# Editing a nanobody against phosphoribosyl-ATP pyrophosphatase

A helical tyrosine stood at the centre of the site, touched by all three CDR loops of the starting nanobody. It belonged to the target, phosphoribosyl-ATP pyrophosphatase from Candidatus Kinetoplastibacterium, and around it lay an acidic cluster, a hydrophobic patch and a polar loop.

Target sequence: MNNDNQKFSILSRLSNILEKRKPTKNSECEKSYVTSLLVKGPDSILKKIGEESTELVMAAKDGLTERIISETADLWFHCLVLLTYYGIRPEDIMHELERREGLSGIEEKENRYKNKDC

Starting nanobody: QVQLQESGGGLVQAGGSLRLSCAASGSTSSIGMMGWYRQAPGKQRELVAVIPGTNIDYADSVKGRFTISRDNAKNTVYLQMDSLRPEDTAVYYCNAARNYFSEEEYWGQGTQVTVSS

Here is the predicted structure of the unmutated complex.
């Protein structure tokens, strides 16, 4: 088990499953929903992301917690399919988010310390 | 285990309609996705329509002409095919799975749809 992926192991595991669903070389056989998206991508995947985003907005406007969860999961799923299409791993996204959290936190502390000295 | 049985295929004139049915039996309580695929002569299998829980998805070539629906009480999925064209000629296969990520998918034996010009 790779310790770098432990805190996001579900997203890594799901991404591994999606990678197995990529079409084989010289084959456009649509043997599953995921494979059909990957064969027809990227426009098919982009359309689904737009649709799921709209459904999430509607669920949030209605205040329906179970629908918000399910529509968010559907959106995240199709985002994972898009990443898989481009050969991007969910760990890459998490590393980018960690970079933003750490850098912003460091800058905020330095600014507070300087203001106190003033 | 899940068994799928398609029915409703046949020969129809272009512009006509057919309704396919697929009844699921066995351990059906875990089925979260059902759909239809087709394979035309000399072509690879392609998705036609799927119900993956909350949203329905159609192949672009059938959108507006085909309608998928599901009766969970009967464990049955339907494909209403209207305005049929000769290029819709194919064996149509029912498919079922637990979810998007399931490696276990179930397939019917297929039903032939032939659309004459």
């Amino acid at each position: 088990m790779n310790n770098d992926n432990q805190k996001f192991s579900i997203l890594s595991r799901l991404s591994n499953i999606l990678e197995k669903r990529k079409p084989t070389k010289n084959s456009e056989c649509e043997k599953s929903y995921v494979t059909s998206l990957l064969v027809k991508g990227p426009d098919s995947i982009l359309k689904k992301i737009g649709e799921e985003s709209t459904e999430l907005v509607m669920a949030a406007k209605d205040g329906l917690t179970e629908r918000i969860i399910s529509e968010t999961a559907d959106l995240w799923f199709h985002c994972l399919v898009l990443l898989t299409y481009y050969g991007i791993r969910p760990e890459d996204i998490m590393h980018e988010l960690e970079r933003r959290e750490g850098l912003s936190g460091i800058e905020e502390k330095e600014n507070r310390y300087k203001n106190k000295d003033c | 285990q899940v068994q799928l049985q398609e029915s409703g295929g046949g020969l129809v004139q272009a512009g006509g309609s057919l309704r396919l049915s697929c009844a699921a039996s066995g351990s059906t309580s875990s089925i979260g996705m059902m759909g239809w695929y087709r394979q035309a002569p000399g072509k690879q299998r392609e998705l036609v329509a799927v119900i993956p829980g909350t949203n329905i998805d159609y192949a672009d070539s059938v959108k507006g002409r085909f309608t998928i629906s599901r009766d969970n009480a009967k464990n049955t999925v339907y494909l209403q095919m209207d305005s049929l064209r000769p290029e819709d000629t194919a064996v149509y296969y029912c498919n079922a799975a637990r979810n998007y990520f399931s490696e276990e998918e179930y397939w019917g034996q297929g039903t032939q749809v032939t659309v004459s010009s």

All structures, and all verdicts on whether an edit helped, hurt or preserved binding, were computed rather than measured. Numbering ran sequentially along each chain, with no antibody scheme. Every edit was made in the binder, and each design was compared with the best so far, called the reference.

## Where CDR2 and CDR3 met the helices

The first design put glutamate in place of Thr54 and tyrosine in place of Asn55 in CDR2, and phenylalanine in place of Tyr100 in CDR3. Thr54 and Tyr100 had hydrogen-bonded to target Asp74, and Asn55 to target Glu52. Predicted binding was weaker. Phe100 kept the old ring's packing on target Tyr33 and Phe77, but all three hydrogen bonds disappeared, a likely cost alongside the added negative charge near an acidic surface.

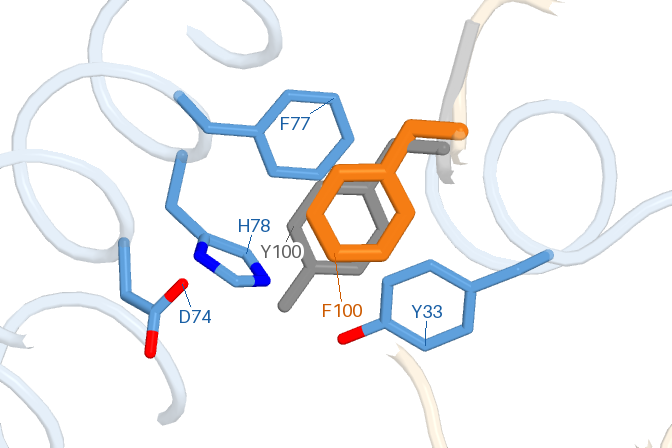
Phenylalanine (orange) in place of Tyr100 (gray), with target Tyr33, Asp74, Phe77 and His78 in blue. Here and below, any dashes link polar atoms that lie close in one sampled model; some don't hold up in repeat predictions, and the text doesn't count them.

Next came tyrosine in place of Phe101, the CDR3 ring resting on target Leu14, Ile17, Leu18 and Phe77. The design ranked about the same, and the start remained the reference. Tyrosine kept all those partners except Leu18, suggesting that the patch tolerated a hydroxyl without rewarding it.

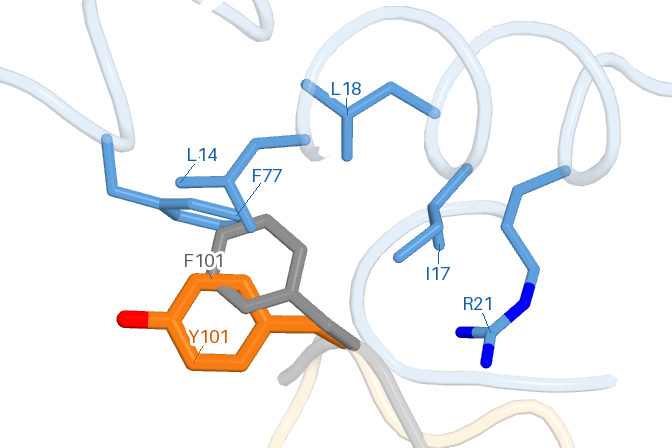
Tyrosine in place of Phe101, beside target Leu14, Ile17, Leu18 and Phe77.

Leucine in place of Ile31 in CDR1 was combined with arginine in place of Asn55 and leucine in place of Glu103 in CDR3. Ile31 had lacked a steady partner, Asn55 had bonded to target Glu52, and Glu103 had paired with target Lys20. The modelled interaction got stronger, and this became the reference. Arg55 formed salt bridges with target Glu52, Glu55 and Glu71, while Leu103 lay against target Ile17, Lys20 and Arg21. Leu31 made no lasting contact. Either charge pairing or nonpolar packing could have contributed.

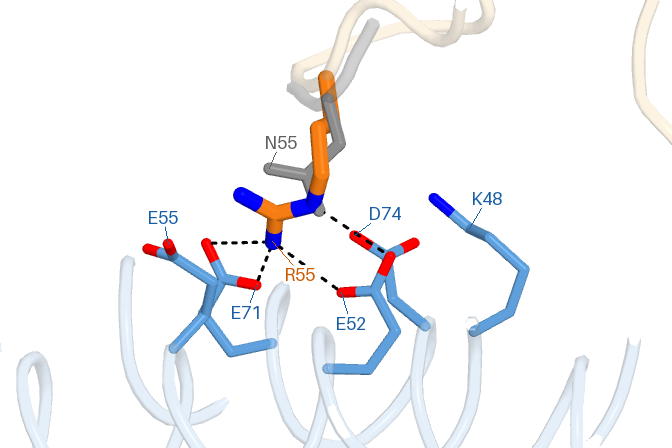
Arginine in place of Asn55, among target Lys48, Glu52, Glu55 and Glu71.

Another design put phenylalanine in place of Arg55, aspartate in place of Ser102 and proline in place of Glu104. Arg55 had held three salt bridges, the Ser102 backbone had bonded to target Arg21, and Glu104 had grazed that arginine. It ranked far lower. No reliable binding arrangement emerged, so lost charge pairing and a constrained CDR3 backbone were only possible explanations.

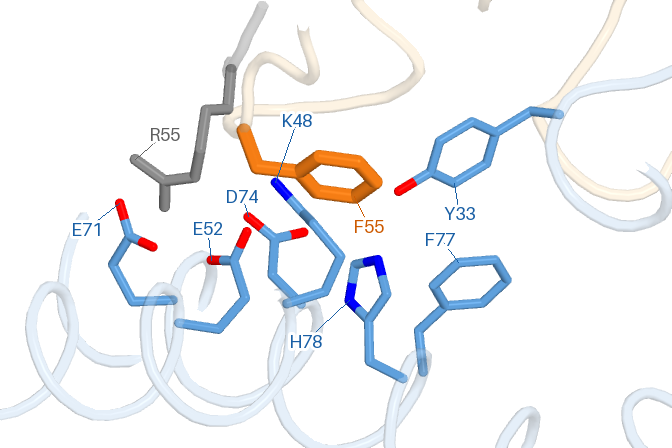
Phenylalanine in place of Arg55, with target Glu52, Glu71 and Asp74.

Asparagine in place of Arg55 then reverted the salt-bridging residue alone. Predicted binding was essentially unchanged, and the reference kept arginine. Asn55 regained its hydrogen bond to target Glu52. Arginine's bridges may have been offset by its closeness to target Lys48, and the earlier gain probably owed more to one or both leucines.

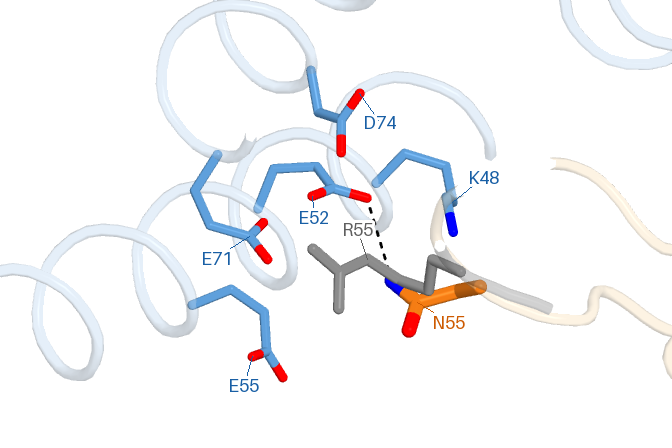
Asparagine in place of Arg55, near target Lys48, Glu52, Glu55 and Glu71.

## The basic rim and the central aromatics

CDR3 received alanine in place of Ser102, serine in place of Leu103 and aspartate in place of Glu105. These had engaged target Arg21 through a backbone hydrogen bond, packing and a salt bridge, respectively. The design ranked level with the reference and was not kept. The backbone bond, needing no particular side chain, survived, but the packing and bridge faded. The contacts did not explain why this cost so little.

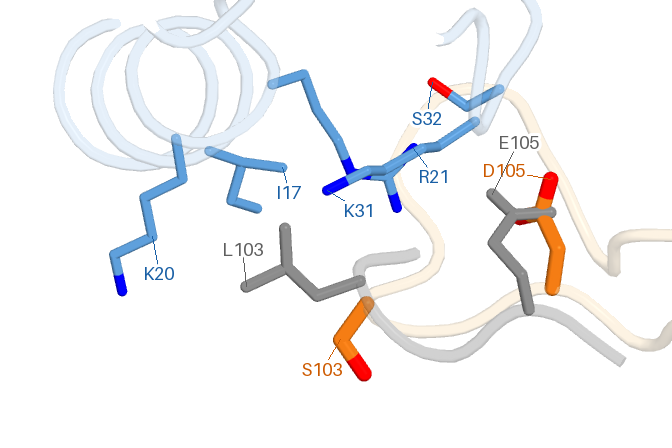
Aspartate in place of Glu105 and serine in place of Leu103, with target Ile17, Lys20 and Arg21.

Lysine in place of Tyr100 came with arginine in place of Glu105. The ring had leaned on target Tyr33 and Phe77, and the glutamate had paired with target Arg21. Together the edits were expected to reduce affinity sharply. The binder could not be placed with confidence; repulsion between Arg105 and target Arg21 was one plausible cause.

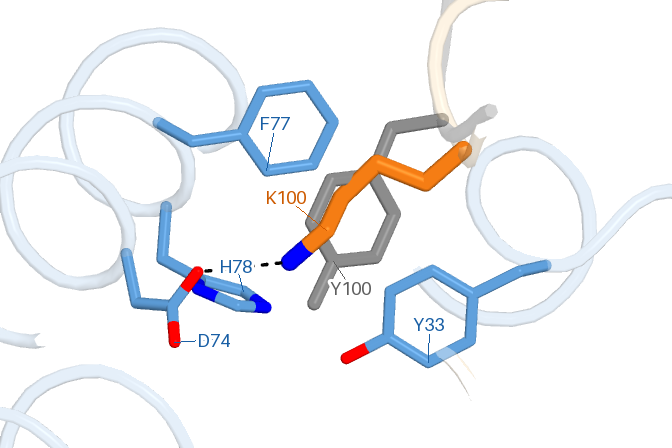
Lysine in place of Tyr100, with target Tyr33, Asp74 and Phe77.

The next design had alanine in place of Met33 in CDR1, valine in place of Thr54 and glutamine in place of Arg55. Met33 had pressed on target Tyr33, Thr54 had brushed target Asp74, and Arg55 had bridged the acidic cluster. Predicted binding was much weaker. The complex had no dependable geometry. Since position 55 had already tolerated a neutral amide, suspicion fell more on the lost methionine packing or threonine hydroxyl.

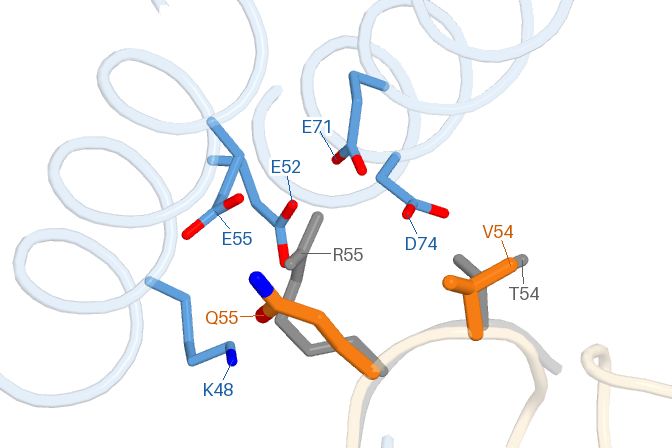
Glutamine in place of Arg55 and valine in place of Thr54, laid onto the reference pose beside target Glu52, Glu71 and Asp74.

Tyrosine in place of Leu103 changed only the residue lying across target Ile17, Lys20 and Arg21. This was expected to be a weaker binder. The ring reached the first two, but neither it nor binder Glu105 packed against target Arg21, suggesting that it fitted the rim less well than leucine.

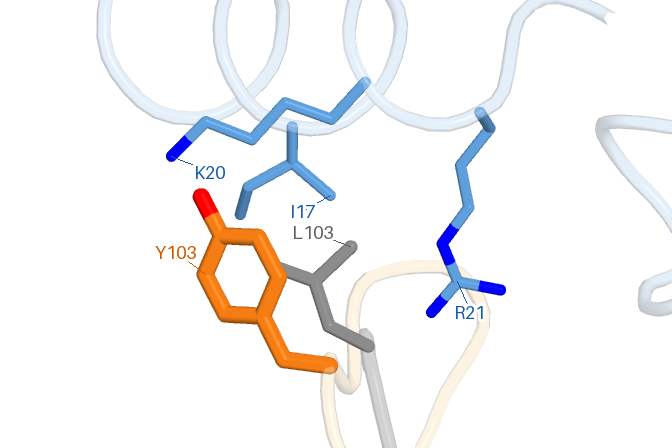
Tyrosine in place of Leu103, against target Ile17, Lys20 and Arg21.

## The acidic cluster and the neighbours of target Tyr33

Lysine in place of Arg55 was paired with glutamine in place of Ala97 in CDR3. Arginine had bridged three target glutamates, while alanine had no stable contact. The design ranked higher and became the reference. Lys55 bridged target Glu52, Glu71 and Asp74 without crowding target Lys48, and Gln97 skimmed target Arg21, Ser32 and Tyr33. A better-placed positive charge was a reasonable inference, although neither edit was tested alone.

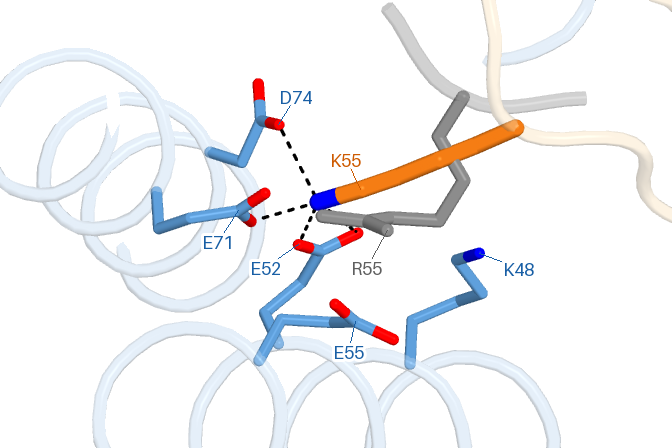
Lysine in place of Arg55, among target Lys48, Glu52, Glu71 and Asp74.

Asparagine in place of Asp57 in CDR2 accompanied proline in place of Glu105. Asp57 had hydrogen-bonded to target Tyr33, and Glu105 had bridged target Arg21. The modelled interaction got much weaker. Both links vanished, and binder Leu103 came away from target Ile17 and Lys20. An earlier design had lost the bridge harmlessly, so distortion by proline or the missing hydrogen bond seemed likelier causes.

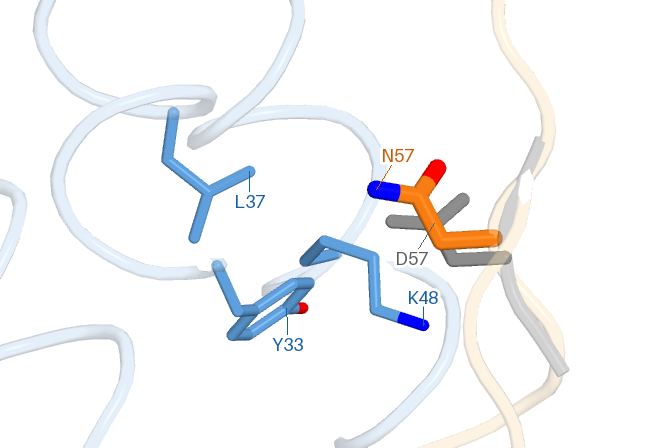
Asparagine in place of Asp57, near target Tyr33, Leu37 and Lys48.

Isoleucine in place of Asp57 and tryptophan in place of Tyr100 altered two residues touching target Tyr33. Predicted binding held steady, and the reference stayed. Both replacements packed on that tyrosine, and Trp100 also met target Phe77. Extra nonpolar surface may have compensated for the lost Asp57 hydrogen bond.

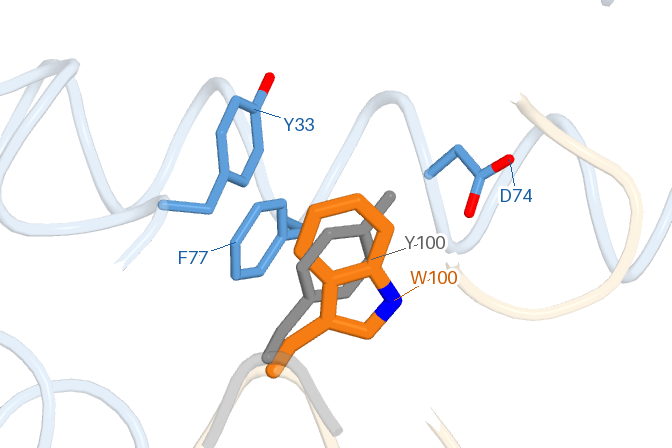
Tryptophan in place of Tyr100, beside target Tyr33, Asp74 and Phe77.

Glutamate in place of Tyr100 followed, exchanging the ring on target Tyr33 and Phe77 for an acid. The edit was expected to enhance affinity and was carried forward. Glu100 retained only the Phe77 contact, while binder framework Leu47 gained packing on target Tyr33. These contacts did not readily explain the gain, particularly with target Asp74 nearby.

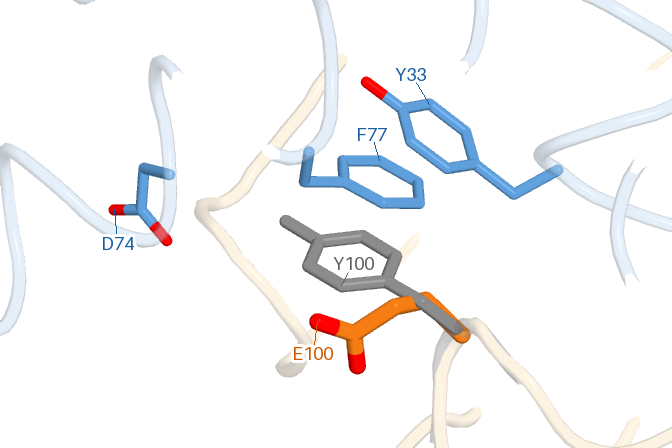
Glutamate in place of Tyr100, beside target Tyr33, Asp74 and Phe77.

Two starting residues then returned: asparagine in place of Lys55, which had bridged three target acids, and tyrosine in place of Glu100, which had rested on target Phe77. The design ranked lower. Asn55 offered hydrogen bonds to target Glu52 and Asp74 instead of salt bridges. Undoing the glutamate edit might alone have explained the drop, leaving lysine's share uncertain.

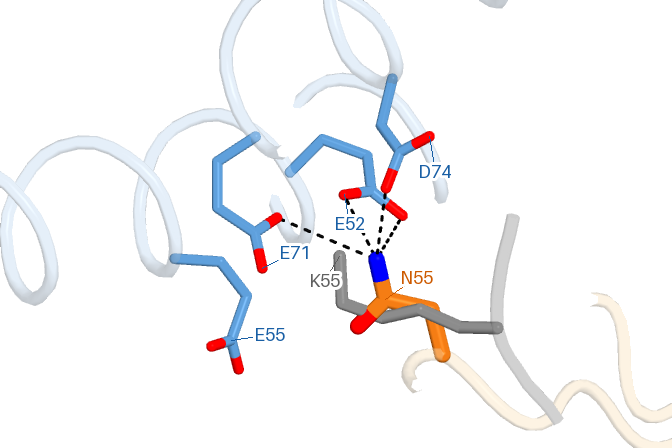
Asparagine in place of Lys55, with target Glu52, Glu71 and Asp74.

## The hydrophobic patch and the surrounding loops

One design combined serine in place of Phe101, threonine in place of Ser102 and valine in place of Leu103. This stretch had covered the hydrophobic patch and bonded to target Arg21. It was expected to be a far weaker binder. The nanobody shifted, Ser101 bonded to target Asp74, and binder Lys55 lost its bridge to target Glu52. Removing the ring probably cost an anchor, though the edits were not separated.

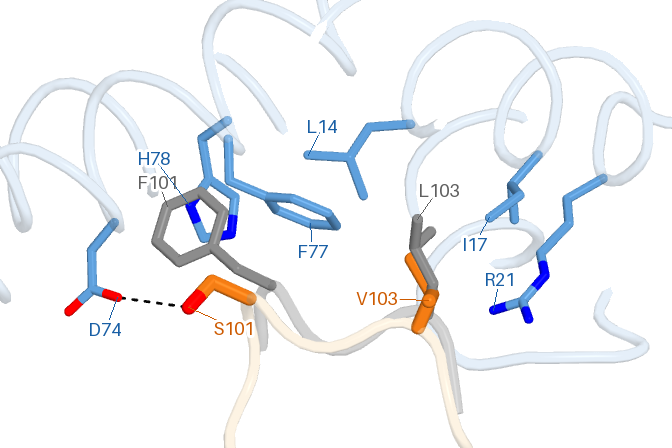
Serine in place of Phe101 and valine in place of Leu103, with the old binder laid onto the new pose near target Leu14, Ile17, Arg21 and Phe77.

Lysine in place of Arg98 changed a CDR3 residue with no consistent target partner. The modelled interaction was about as strong as before, and arginine stayed. Lysine also made no steady contact, so the interface presumably felt little difference.

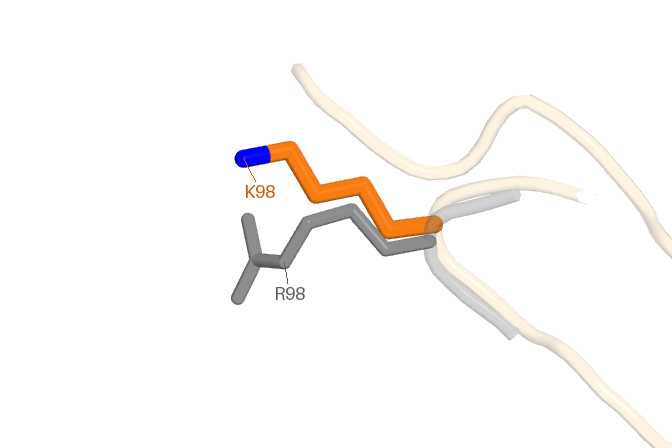
Lysine in place of Arg98, with no target residue close enough to draw.

Arginine in place of Lys55 was tried with phenylalanine in place of Leu103 and aspartate in place of Glu104. The old residues had, respectively, bridged the acidic cluster, lined the basic rim and grazed target Arg21. Predicted binding became far weaker. Arg55 approached target Lys48 and missed the Asp74 bridge, while target Tyr33 lost its hydrogen bond to binder Asp57 and its packing with binder Leu47. Phe103 kept leucine's partners, but the bulkier residues may together have disturbed the fit.

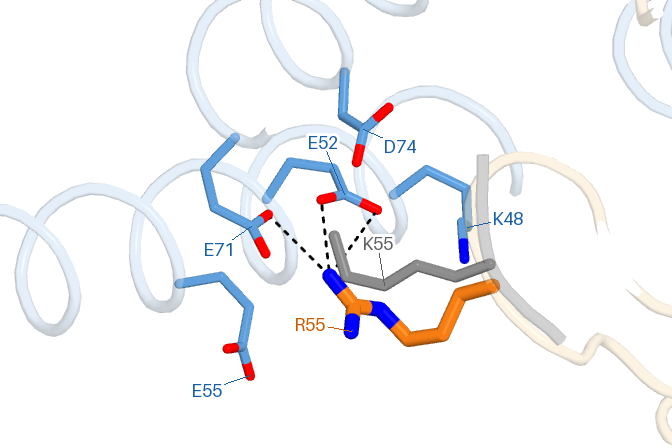
Arginine in place of Lys55, among target Lys48, Glu52, Glu71 and Asp74.

Leucine in place of Lys55, tyrosine in place of Glu100 and leucine in place of Phe101 changed the contacts with the acidic cluster, target Phe77 and the wider hydrophobic patch. The design ranked much lower. No trustworthy pose was found. The likely costs were lost salt bridges, a smaller hydrophobic anchor and reversal of the favourable glutamate edit.

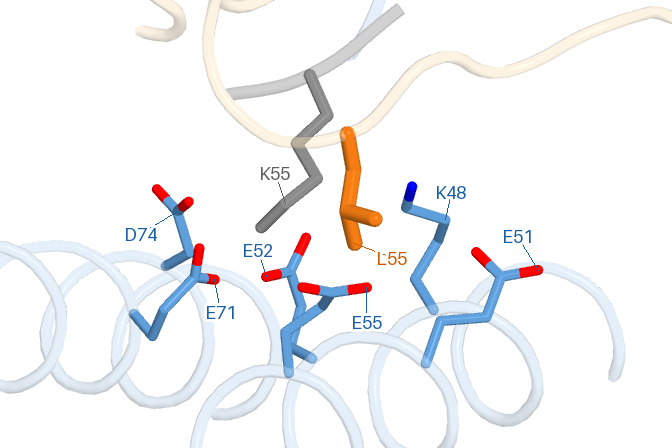
Leucine in place of Lys55, with target Glu52, Glu55, Glu71 and Asp74.

Glycine in place of Pro52 altered a CDR2 residue without a lasting target contact. Predicted binding scarcely moved, and proline was retained. Glycine likewise found no partner, and any added flexibility appeared to be tolerated.

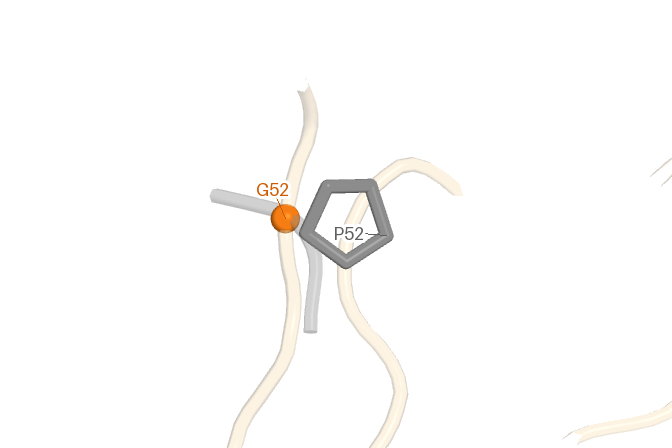
Glycine in place of Pro52, with no target residue near enough to show.

## The whole interface

The best design carried leucine in place of Ile31, lysine in place of Asn55, glutamine in place of Ala97, glutamate in place of Tyr100 and leucine in place of Glu103. It ranked far higher than the start, and its interface was predicted with moderate confidence.

Final nanobody: QVQLQESGGGLVQAGGSLRLSCAASGSTSSLGMMGWYRQAPGKQRELVAVIPGTKIDYADSVKGRFTISRDNAKNTVYLQMDSLRPEDTAVYYCNAQRNEFSLEEYWGQGTQVTVSS

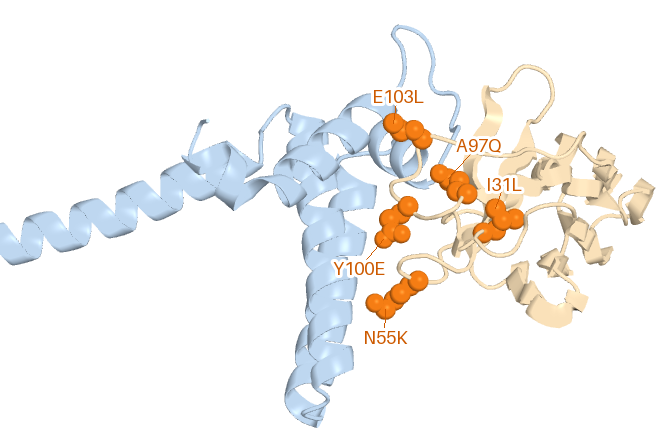
The final complex, with the target pale blue, the binder pale orange and side chains differing from the start as orange spheres.

The predictions favoured an aromatic ring at binder position 101 for the patch of target Leu14, Ile17, Leu18 and Phe77. They preferred glutamate to tyrosine at binder position 100, and leucine to tyrosine at 103. Lysine at 55, introduced together with Gln97, best suited the target's acidic cluster.

Binder Met33, Leu47, Val50 and Asp57 surrounded target Tyr33 with nonpolar packing and a hydrogen bond, while binder Glu105 and the Ser102 backbone held target Arg21. Framework Tyr37, Gln44, Arg45 and Trp107 met the target's polar loop but were never varied.

The predictions disfavoured designs with a hydrophobic residue at binder position 55, a smaller residue at 33 or 101, a ring at 103, positive charges at 100 and 105, or proline at 104 or 105. Except for tyrosine at 103, these cautions came from combined edits, so they applied most firmly to those combinations.